# Substitutions in an antibody Fv against a copper-binding protein

The target was a copper-binding protein from Bacteroidota, or possibly one domain of it.

Target sequence: MSIAQMQFNPDTVTIQHGDTVVFTNKDLVDHDATALPDSAWTSGPLHPGDSWKLVPGTSTEYFCSIHVVMRGDIVVE

Starting Fv: VH: EVQLQQSGAELVKPGASVKLSCTASGFSITDYLMHWVKQRPEQGLEWIGRIRLKTRIIRYDPKFQGKATITADTSSNSAYLQVSSLTSEDTAVYYCARNTLNSLKFDYWGQGTSVTVSS VL: DIQMTQTTSSLSASLGDRVTISCRASQDIKKALNWYQQKPDGTVKLLIYYADSLESGVPSRFSGSGSGTDYSLTISNLEQEDVATYFCQQVLLEPYTFGGGTKLEIK

In silico complex, binder last:
């Protein structure tokens, strides 16, 4: 999945248990991906061109903590 | 045209339950989050909770857990709010509203359903 | 929970006036704030989202501003149809809490 145009693309991704989600920042500004509500996981700052990998244990809503209206979902089936 | 049509006014007795409906037209609820909001004159607006149909994840304000139950039915394009163990504090107008995940704006609201709890 | 405060509960103004309604959050909400209009018949409409973005179809005499904890809704050139109660709502973290509302009347 990609972070571009101030959005997570796609904003909802469905995976199987054990699958990896890769976040790639294709914008010209920093972003992150941070779990809601507890920040149970976070990528930390992703500079333009950075990638980060996650193997989610459960379905999770997340956001960019820098740009708080950017929201996404990971559904684990 | 986008609309949220809510069920009619309810007069109910203390201790009972009521189930309110919110039927969408002009869009599919599966692409949205459906929210419920309570309005008492003295308490203002209170967010109760929401359901995201795509994930089936339901979240509540903790003070409504156990009091409110949110469900939905994609075949009727409807969301529901059940309020249980009714007391005078549950007398209110209840609204439904929608948002998309990538927008945190409640851009359409239902007309509201008045619930009156009387002995 | 994030507390939202509208200290002015009612406001009276004349047609053509400019009014400003304030809303304060108990913590930085990073512009995750919406403004709503509730007409006397109970109808609720979104006016402003993300603190200062005008919703489609809303007259340009409505504007929003603010950041951090302090936010405002400004209504220029008041019209009779603007008789309503105005609510702010934070949308940073659930539960998405509302301000107490400001009732606007035209004298």

The site comprised strand residues Thr12, Glu61 and Arg71 through Val75, and loop residues Asp11, Leu36, Pro37, Ser59, Ser65, Val68 and Val69. Target residues appear without a prefix and binder residues with H: (heavy) or L: (light), numbered sequentially along each chain. All structures and outcomes came from computation, and none from experiment. Each variant was built on and compared with the incumbent, the best design so far, which only an improvement could replace.

## The heavy-chain loops near Thr12 and Asp73

The first variant combined H:R52A, H:L101W and L:Y50F. H:Arg52 had hydrogen-bonded to Thr12 and formed a salt bridge with Asp73, H:Leu101 had lain along Arg71, Gly72 and Asp73, and L:Tyr50 had touched Val69. The variant was predicted to bind less avidly than the incumbent. No reliable pose emerged, so the lost salt bridge was only one possible cause.

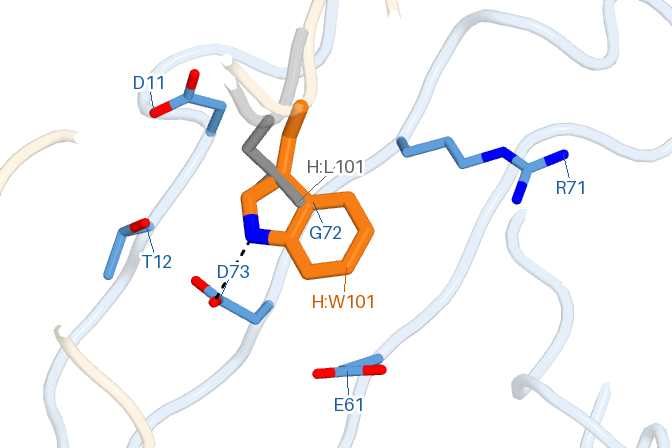
H:L101W near Arg71, Gly72 and Asp73, with the old side chain gray, the new one orange and target residues blue. Here and below, any dashes link polar atoms that lie close in one sampled model; a bond that most other predictions lack is treated as absent in the text.

H:K54R replaced a lysine resting on Thr12. It was expected to leave binding about the same. The arginine only grazed Thr12 and Val75, while H:Ile57 gained contact with Glu61, perhaps an even exchange.

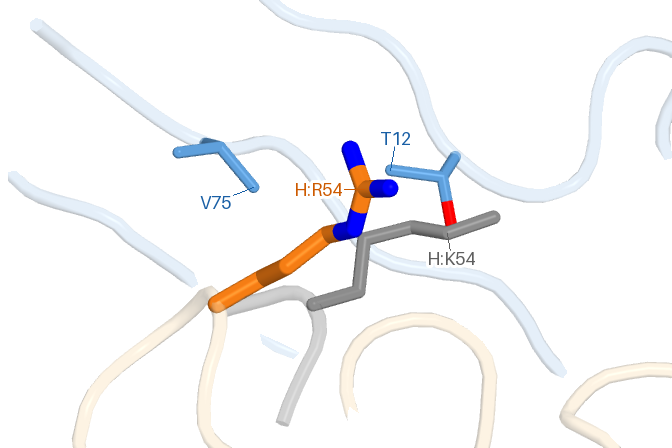
H:K54R beside Thr12 and Val75.

H:K54H, H:L101F and L:V91D changed the lysine on Thr12, the leucine along Arg71 to Asp73, and a valine that brushed Arg71. In short, binding was likely worse. The complex could not be modelled with confidence, leaving the cause open.

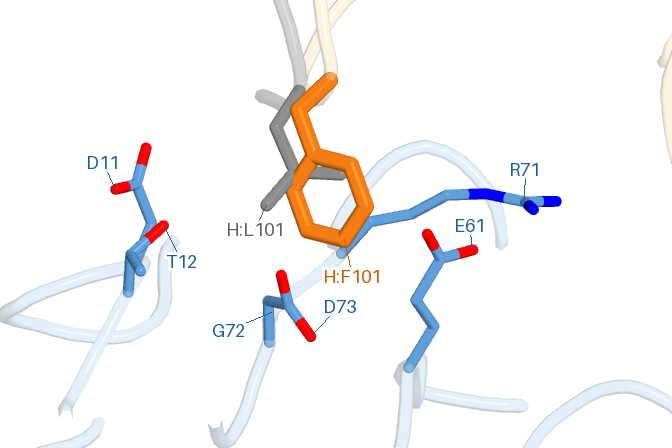
H:L101F near Arg71, Gly72 and Asp73.

H:N102Y replaced an asparagine in faint contact with Gln7, Asp11 and Val69. In the model it seemed binding-neutral. The tyrosine settled against Gln7 and L:Leu93 met Pro37, but H:Leu101 left Asp73, possibly cancelling those gains.

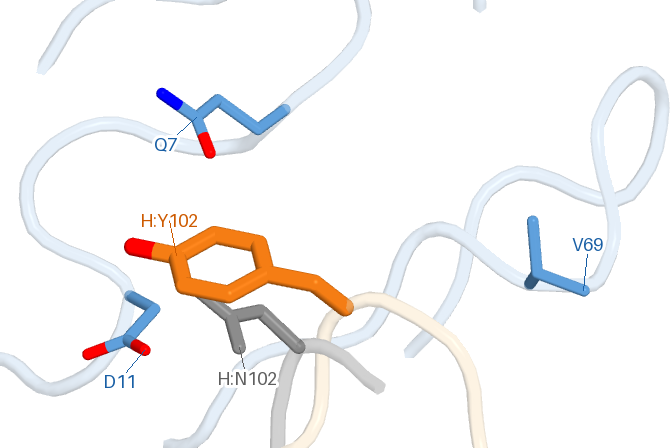
H:N102Y with Gln7, Asp11 and Val69.

H:R52T exchanged only the arginine bonded to Thr12 and Asp73. It weakened the predicted interaction. No dependable pose was obtained, but a short, neutral threonine could presumably supply neither arginine's reach nor its charge.

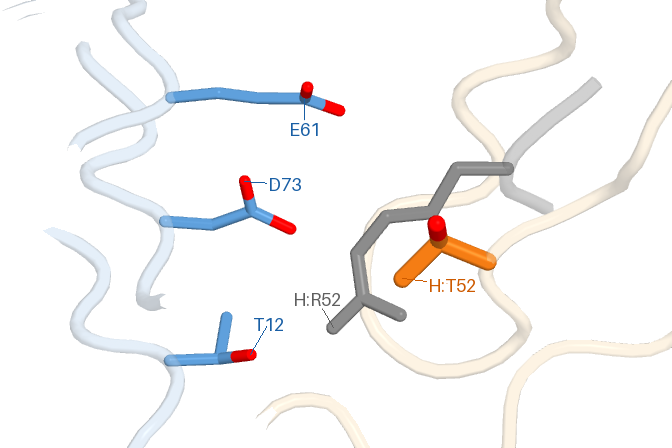
H:R52T with Thr12, Glu61 and Asp73.

## Around Asp11 and Glu61

H:L33Y, H:L101K and L:Y96H came together. H:Leu33 had made no steady contact, H:Leu101 had covered Arg71 to Asp73, and L:Tyr96 had grazed Arg71. Put simply, this variant was predicted to stick more tightly, and it became the incumbent.

H:Tyr33 lay against Glu61 and hydrogen-bonded to Asp73, H:Lys101 met Asp11, and L:His96 had no lasting contact. H:Thr55 gained a hydrogen bond to Glu61, H:Ile57 reached Glu61 and H:Arg59 reached Pro37, while H:Lys54 loosened from Thr12. A hydroxyl donor and a positive charge plausibly suited this acidic surface better than leucines, although no substitution could be credited alone.

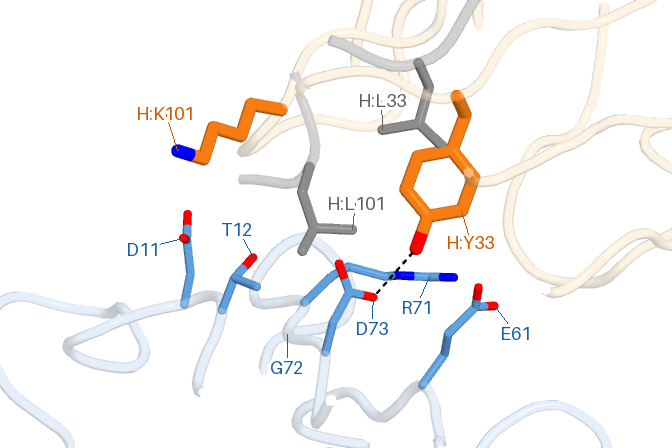
H:L101K and H:L33Y with Asp11, Glu61 and Asp73.

H:K54V, H:I57P and L:Y50K altered a lysine skimming Thr12 and Val75, the isoleucine on Glu61, and the tyrosine on Val69. The variant was likely to bind far less avidly than the incumbent. H:Val54 grazed Val75 and L:Lys50 still met Val69, but H:Pro57 lost contact. The H:Thr55 hydrogen bond and H:Arg59 packing also disappeared, suggesting that proline had disturbed CDR-H2.

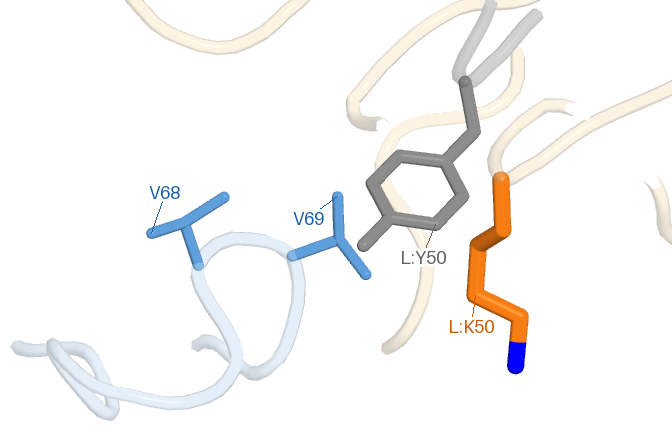
L:Y50K beside Val68 and Val69.

H:N99F changed a CDR-H3 residue with no steady target contact. Adding it was expected to tighten binding, and it was carried forward. The phenylalanine made no steady contact either, but H:Lys101 gained a hydrogen bond to Thr12 and packing against Arg71 and Gly72. The ring may have acted indirectly, supporting a loop shape that positioned the lysine.

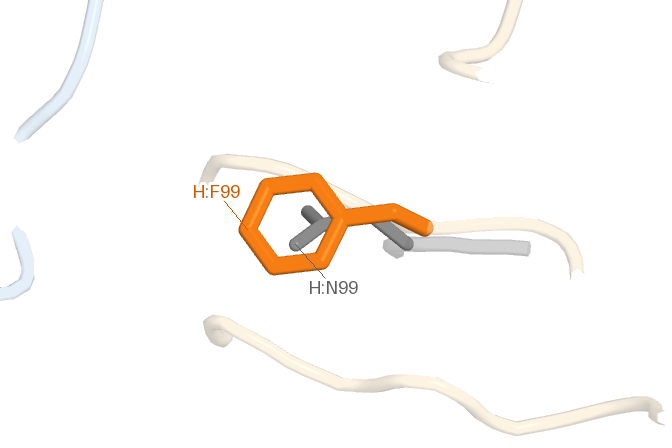
H:N99F, with no target residue close enough to draw.

H:T55F replaced the threonine that touched Ser59 and Asp73 and hydrogen-bonded to Glu61. The short version was much worse predicted binding. The phenylalanine lay on Thr12 and Val75 instead, H:Ile57 left Glu61, H:Lys101 left Gly72, and L:Glu94 came near the like-charged Glu61. Trading a small hydrogen-bond donor for a bulky ring apparently shifted the pose.

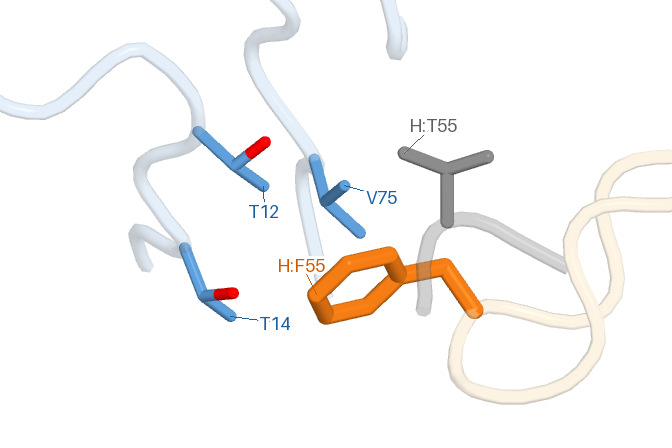
H:T55F with Thr12, Thr14 and Val75, the old binder laid onto the new pose.

## CDR-H3 and its neighbours along the strands

H:Y33P was combined with the reversions H:F99N and H:K101L. H:Tyr33 had engaged Glu61 and Asp73, and H:Phe99 had stayed off the target. H:Lys101 had formed a salt bridge with Asp11 alongside its contacts with Thr12, Arg71 and Gly72. The set seemed to hurt modelled binding. H:Pro33 and H:Asn99 made no steady contact, and H:Thr55 lost its bond to Glu61. H:Leu101 touched Asp11 and made a backbone hydrogen bond with Arg71, probably too little to replace the lost polar contacts.

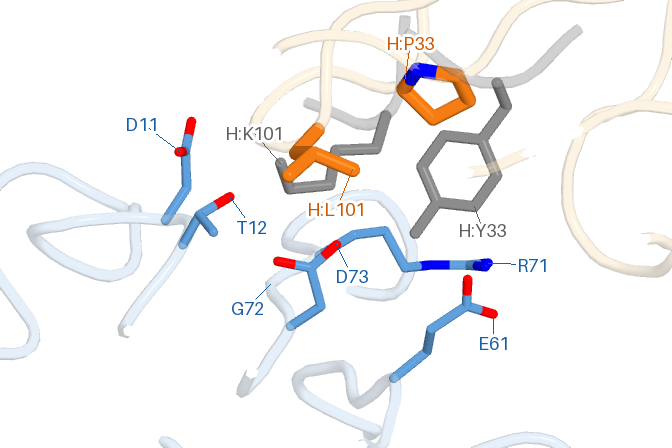
H:K101L and H:Y33P with Asp11, Glu61, Arg71 and Asp73.

H:F99E, H:K101L and H:N102T replaced the non-contacting phenylalanine, the lysine paired with Asp11, and an asparagine that by now hydrogen-bonded to Asp11. Together they greatly weakened the computed interaction. H:Glu99 stayed off the target, H:Leu101 merely rested on Asp11, H:Thr102 grazed it, and H:Tyr33 lost its bond to Asp73. Depriving Asp11 of polar partners likely contributed.

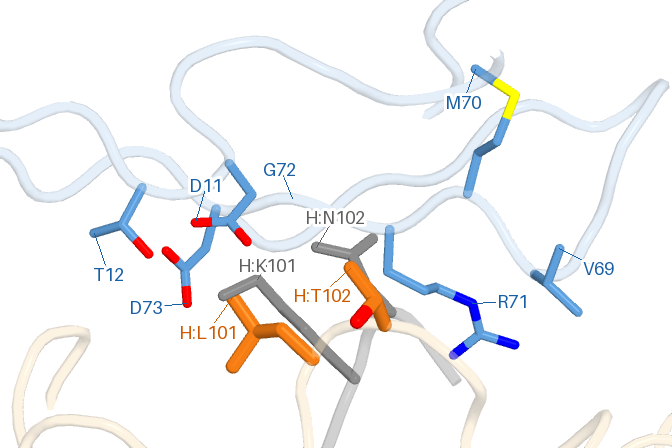
H:K101L and H:N102T with Asp11, Thr12, Val69 and Arg71.

H:S28T, H:Y33L and H:K101R changed a serine without steady contact, the tyrosine on Glu61 and Asp73, and the lysine on Asp11. This binder was predicted to stick less tightly. H:Arg101 formed salt bridges with Asp11 and Asp73, but neither H:Thr28 nor H:Leu33 engaged the target. Glu61 lost its bond from H:Thr55 and gained L:Glu94 as a like-charged neighbour. Those losses may have outweighed whatever arginine offered.

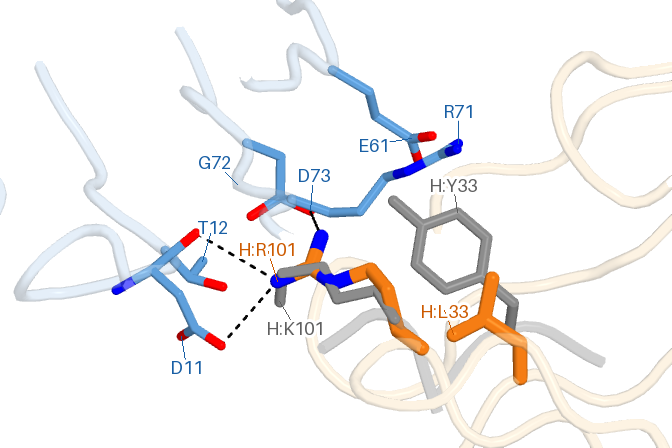
H:K101R and H:Y33L with Asp11, Glu61 and Asp73.

H:T55N, H:K101L and L:L92W replaced the threonine bonded to Glu61, the lysine paired with Asp11, and a leucine that touched Val68 and made a backbone hydrogen bond to Arg71. The variant was likely to bind much less avidly. Without a trustworthy pose, the loss could not be apportioned.

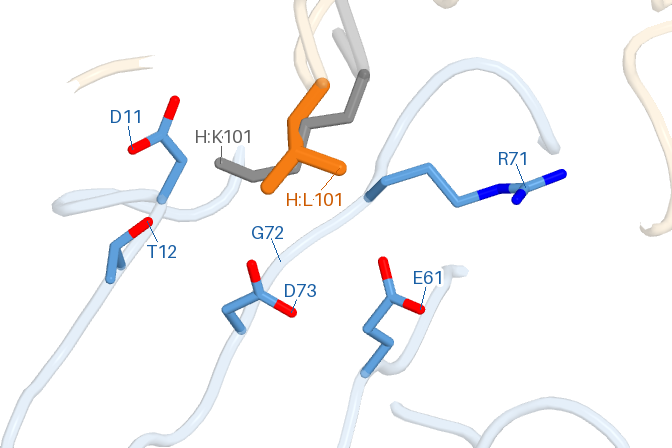
H:K101L with Asp11, Thr12, Arg71 and Gly72.

## Around Val69, Arg71 and Pro37

H:L104E replaced a leucine seated against Val69 and Arg71. Adding it was expected to make binding far weaker. The glutamate formed a salt bridge with Arg71, and L:Lys30 gained a hydrogen bond to the Ser65 backbone, but the side chain no longer packed against Val69. The new ion pair probably could not repay the lost hydrophobic contact and the cost of stripping water from a carboxylate.

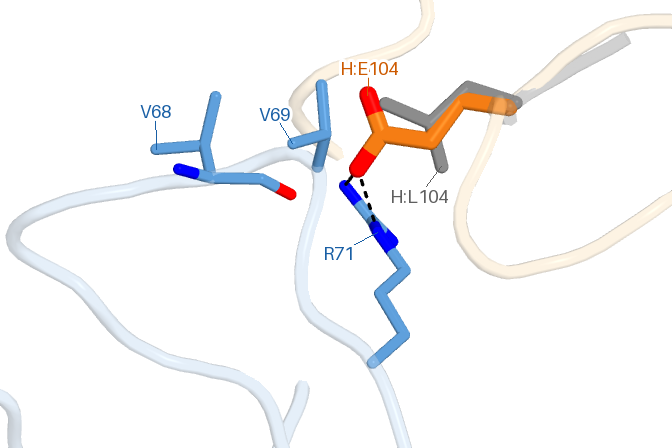
H:L104E with Val68, Val69 and Arg71.

H:R59E reversed the charge of a residue lying on Pro37. In brief, binding was likely worse. The glutamate made no steady contact, and H:Asn102 lost its hydrogen bond to Asp11. Lost packing and added negative charge facing an acidic site were both plausible causes.

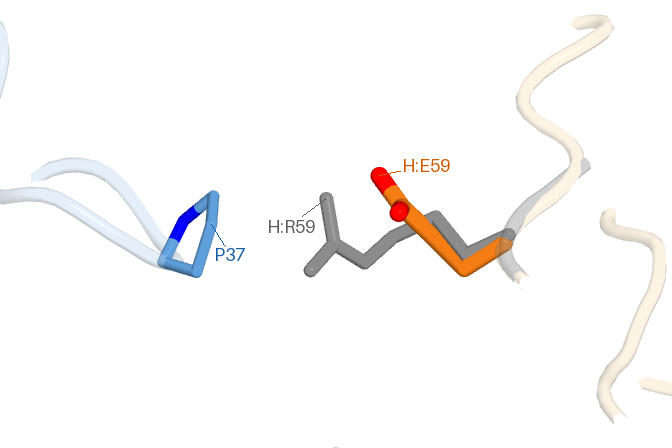
H:R59E beside Pro37.

H:I57P, H:S103G and H:L104I changed the isoleucine on Glu61, a serine brushing Val69, and the leucine on Val69 and Arg71. They seemed to hurt predicted binding badly. H:Gly103 and H:Ile104 kept their predecessors' contacts, whereas H:Pro57 left Glu61 and H:Thr55 lost Ser59, Glu61 and Asp73. Proline was again the suspect, though it was never tested alone.

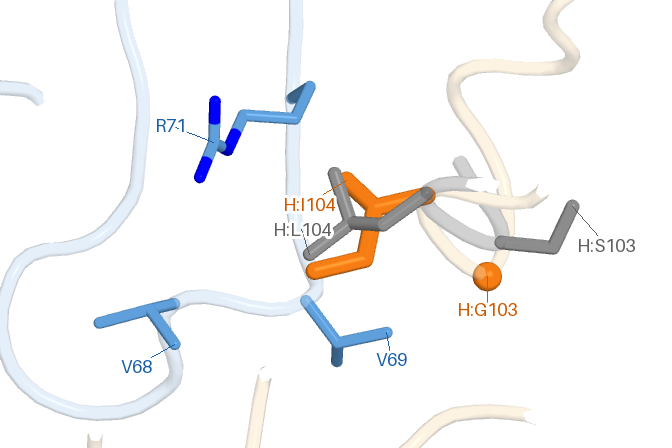
H:L104I and H:S103G with Val68, Val69 and Arg71.

H:F99D, H:K101L and H:N102T replaced the non-contacting phenylalanine and the lysine and asparagine bonded to Asp11. The main finding was a far weaker computed interaction. H:Asp99 formed a salt bridge with Arg71 and H:Leu101 bonded to it through the backbone, but L:Leu92 lost its own bond there and H:Thr102 made only glancing contacts. Gains at Arg71 apparently did not make up for the bonds lost at Asp11.

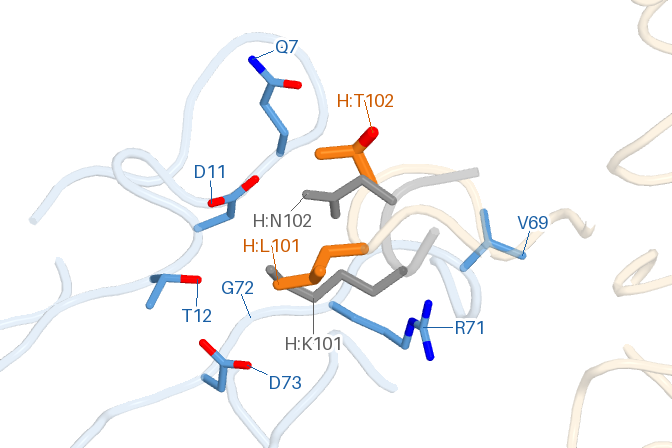
H:K101L and H:N102T with Gln7, Asp11, Val69 and Arg71.

## The whole interface

The best design carried H:L33Y, H:N99F, H:L101K and L:Y96H. It was predicted to bind far better than the starting Fv, with moderate confidence in the modelled interface.

Final Fv: VH: EVQLQQSGAELVKPGASVKLSCTASGFSITDYYMHWVKQRPEQGLEWIGRIRLKTRIIRYDPKFQGKATITADTSSNSAYLQVSSLTSEDTAVYYCARFTKNSLKFDYWGQGTSVTVSS VL: DIQMTQTTSSLSASLGDRVTISCRASQDIKKALNWYQQKPDGTVKLLIYYADSLESGVPSRFSGSGSGTDYSLTISNLEQEDVATYFCQQVLLEPHTFGGGTKLEIK

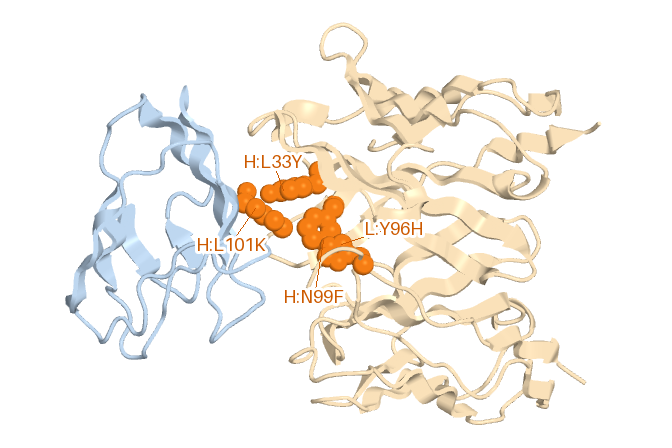
The final complex, with the target pale blue, the binder pale orange and side chains that differ from the start as orange spheres.

The predictions favored positive charges and hydrogen-bond donors facing the target's acidic residues. H:Lys101 and H:Asn102 served Asp11, H:Arg52 and H:Tyr33 served Asp73, and H:Arg50, never varied, joined the small H:Thr55 at Glu61. Around Val68 and Val69, the favored design used nonpolar packing from H:Leu104, L:Tyr50 and L:Leu92. H:Ile57 and H:Arg59 added packing against Glu61 and Pro37, respectively, and the aromatic H:Phe99 helped without steady target contact.

Single substitutions argued against a short neutral residue at H:52, a bulky ring at H:55, and acidic residues at H:59 or H:104. Proline at H:57 and leucine or aromatics at H:101 looked unfavorable too, though only in combinations. A new salt bridge did not improve predicted binding when existing packing or hydrogen bonds were lost along with it.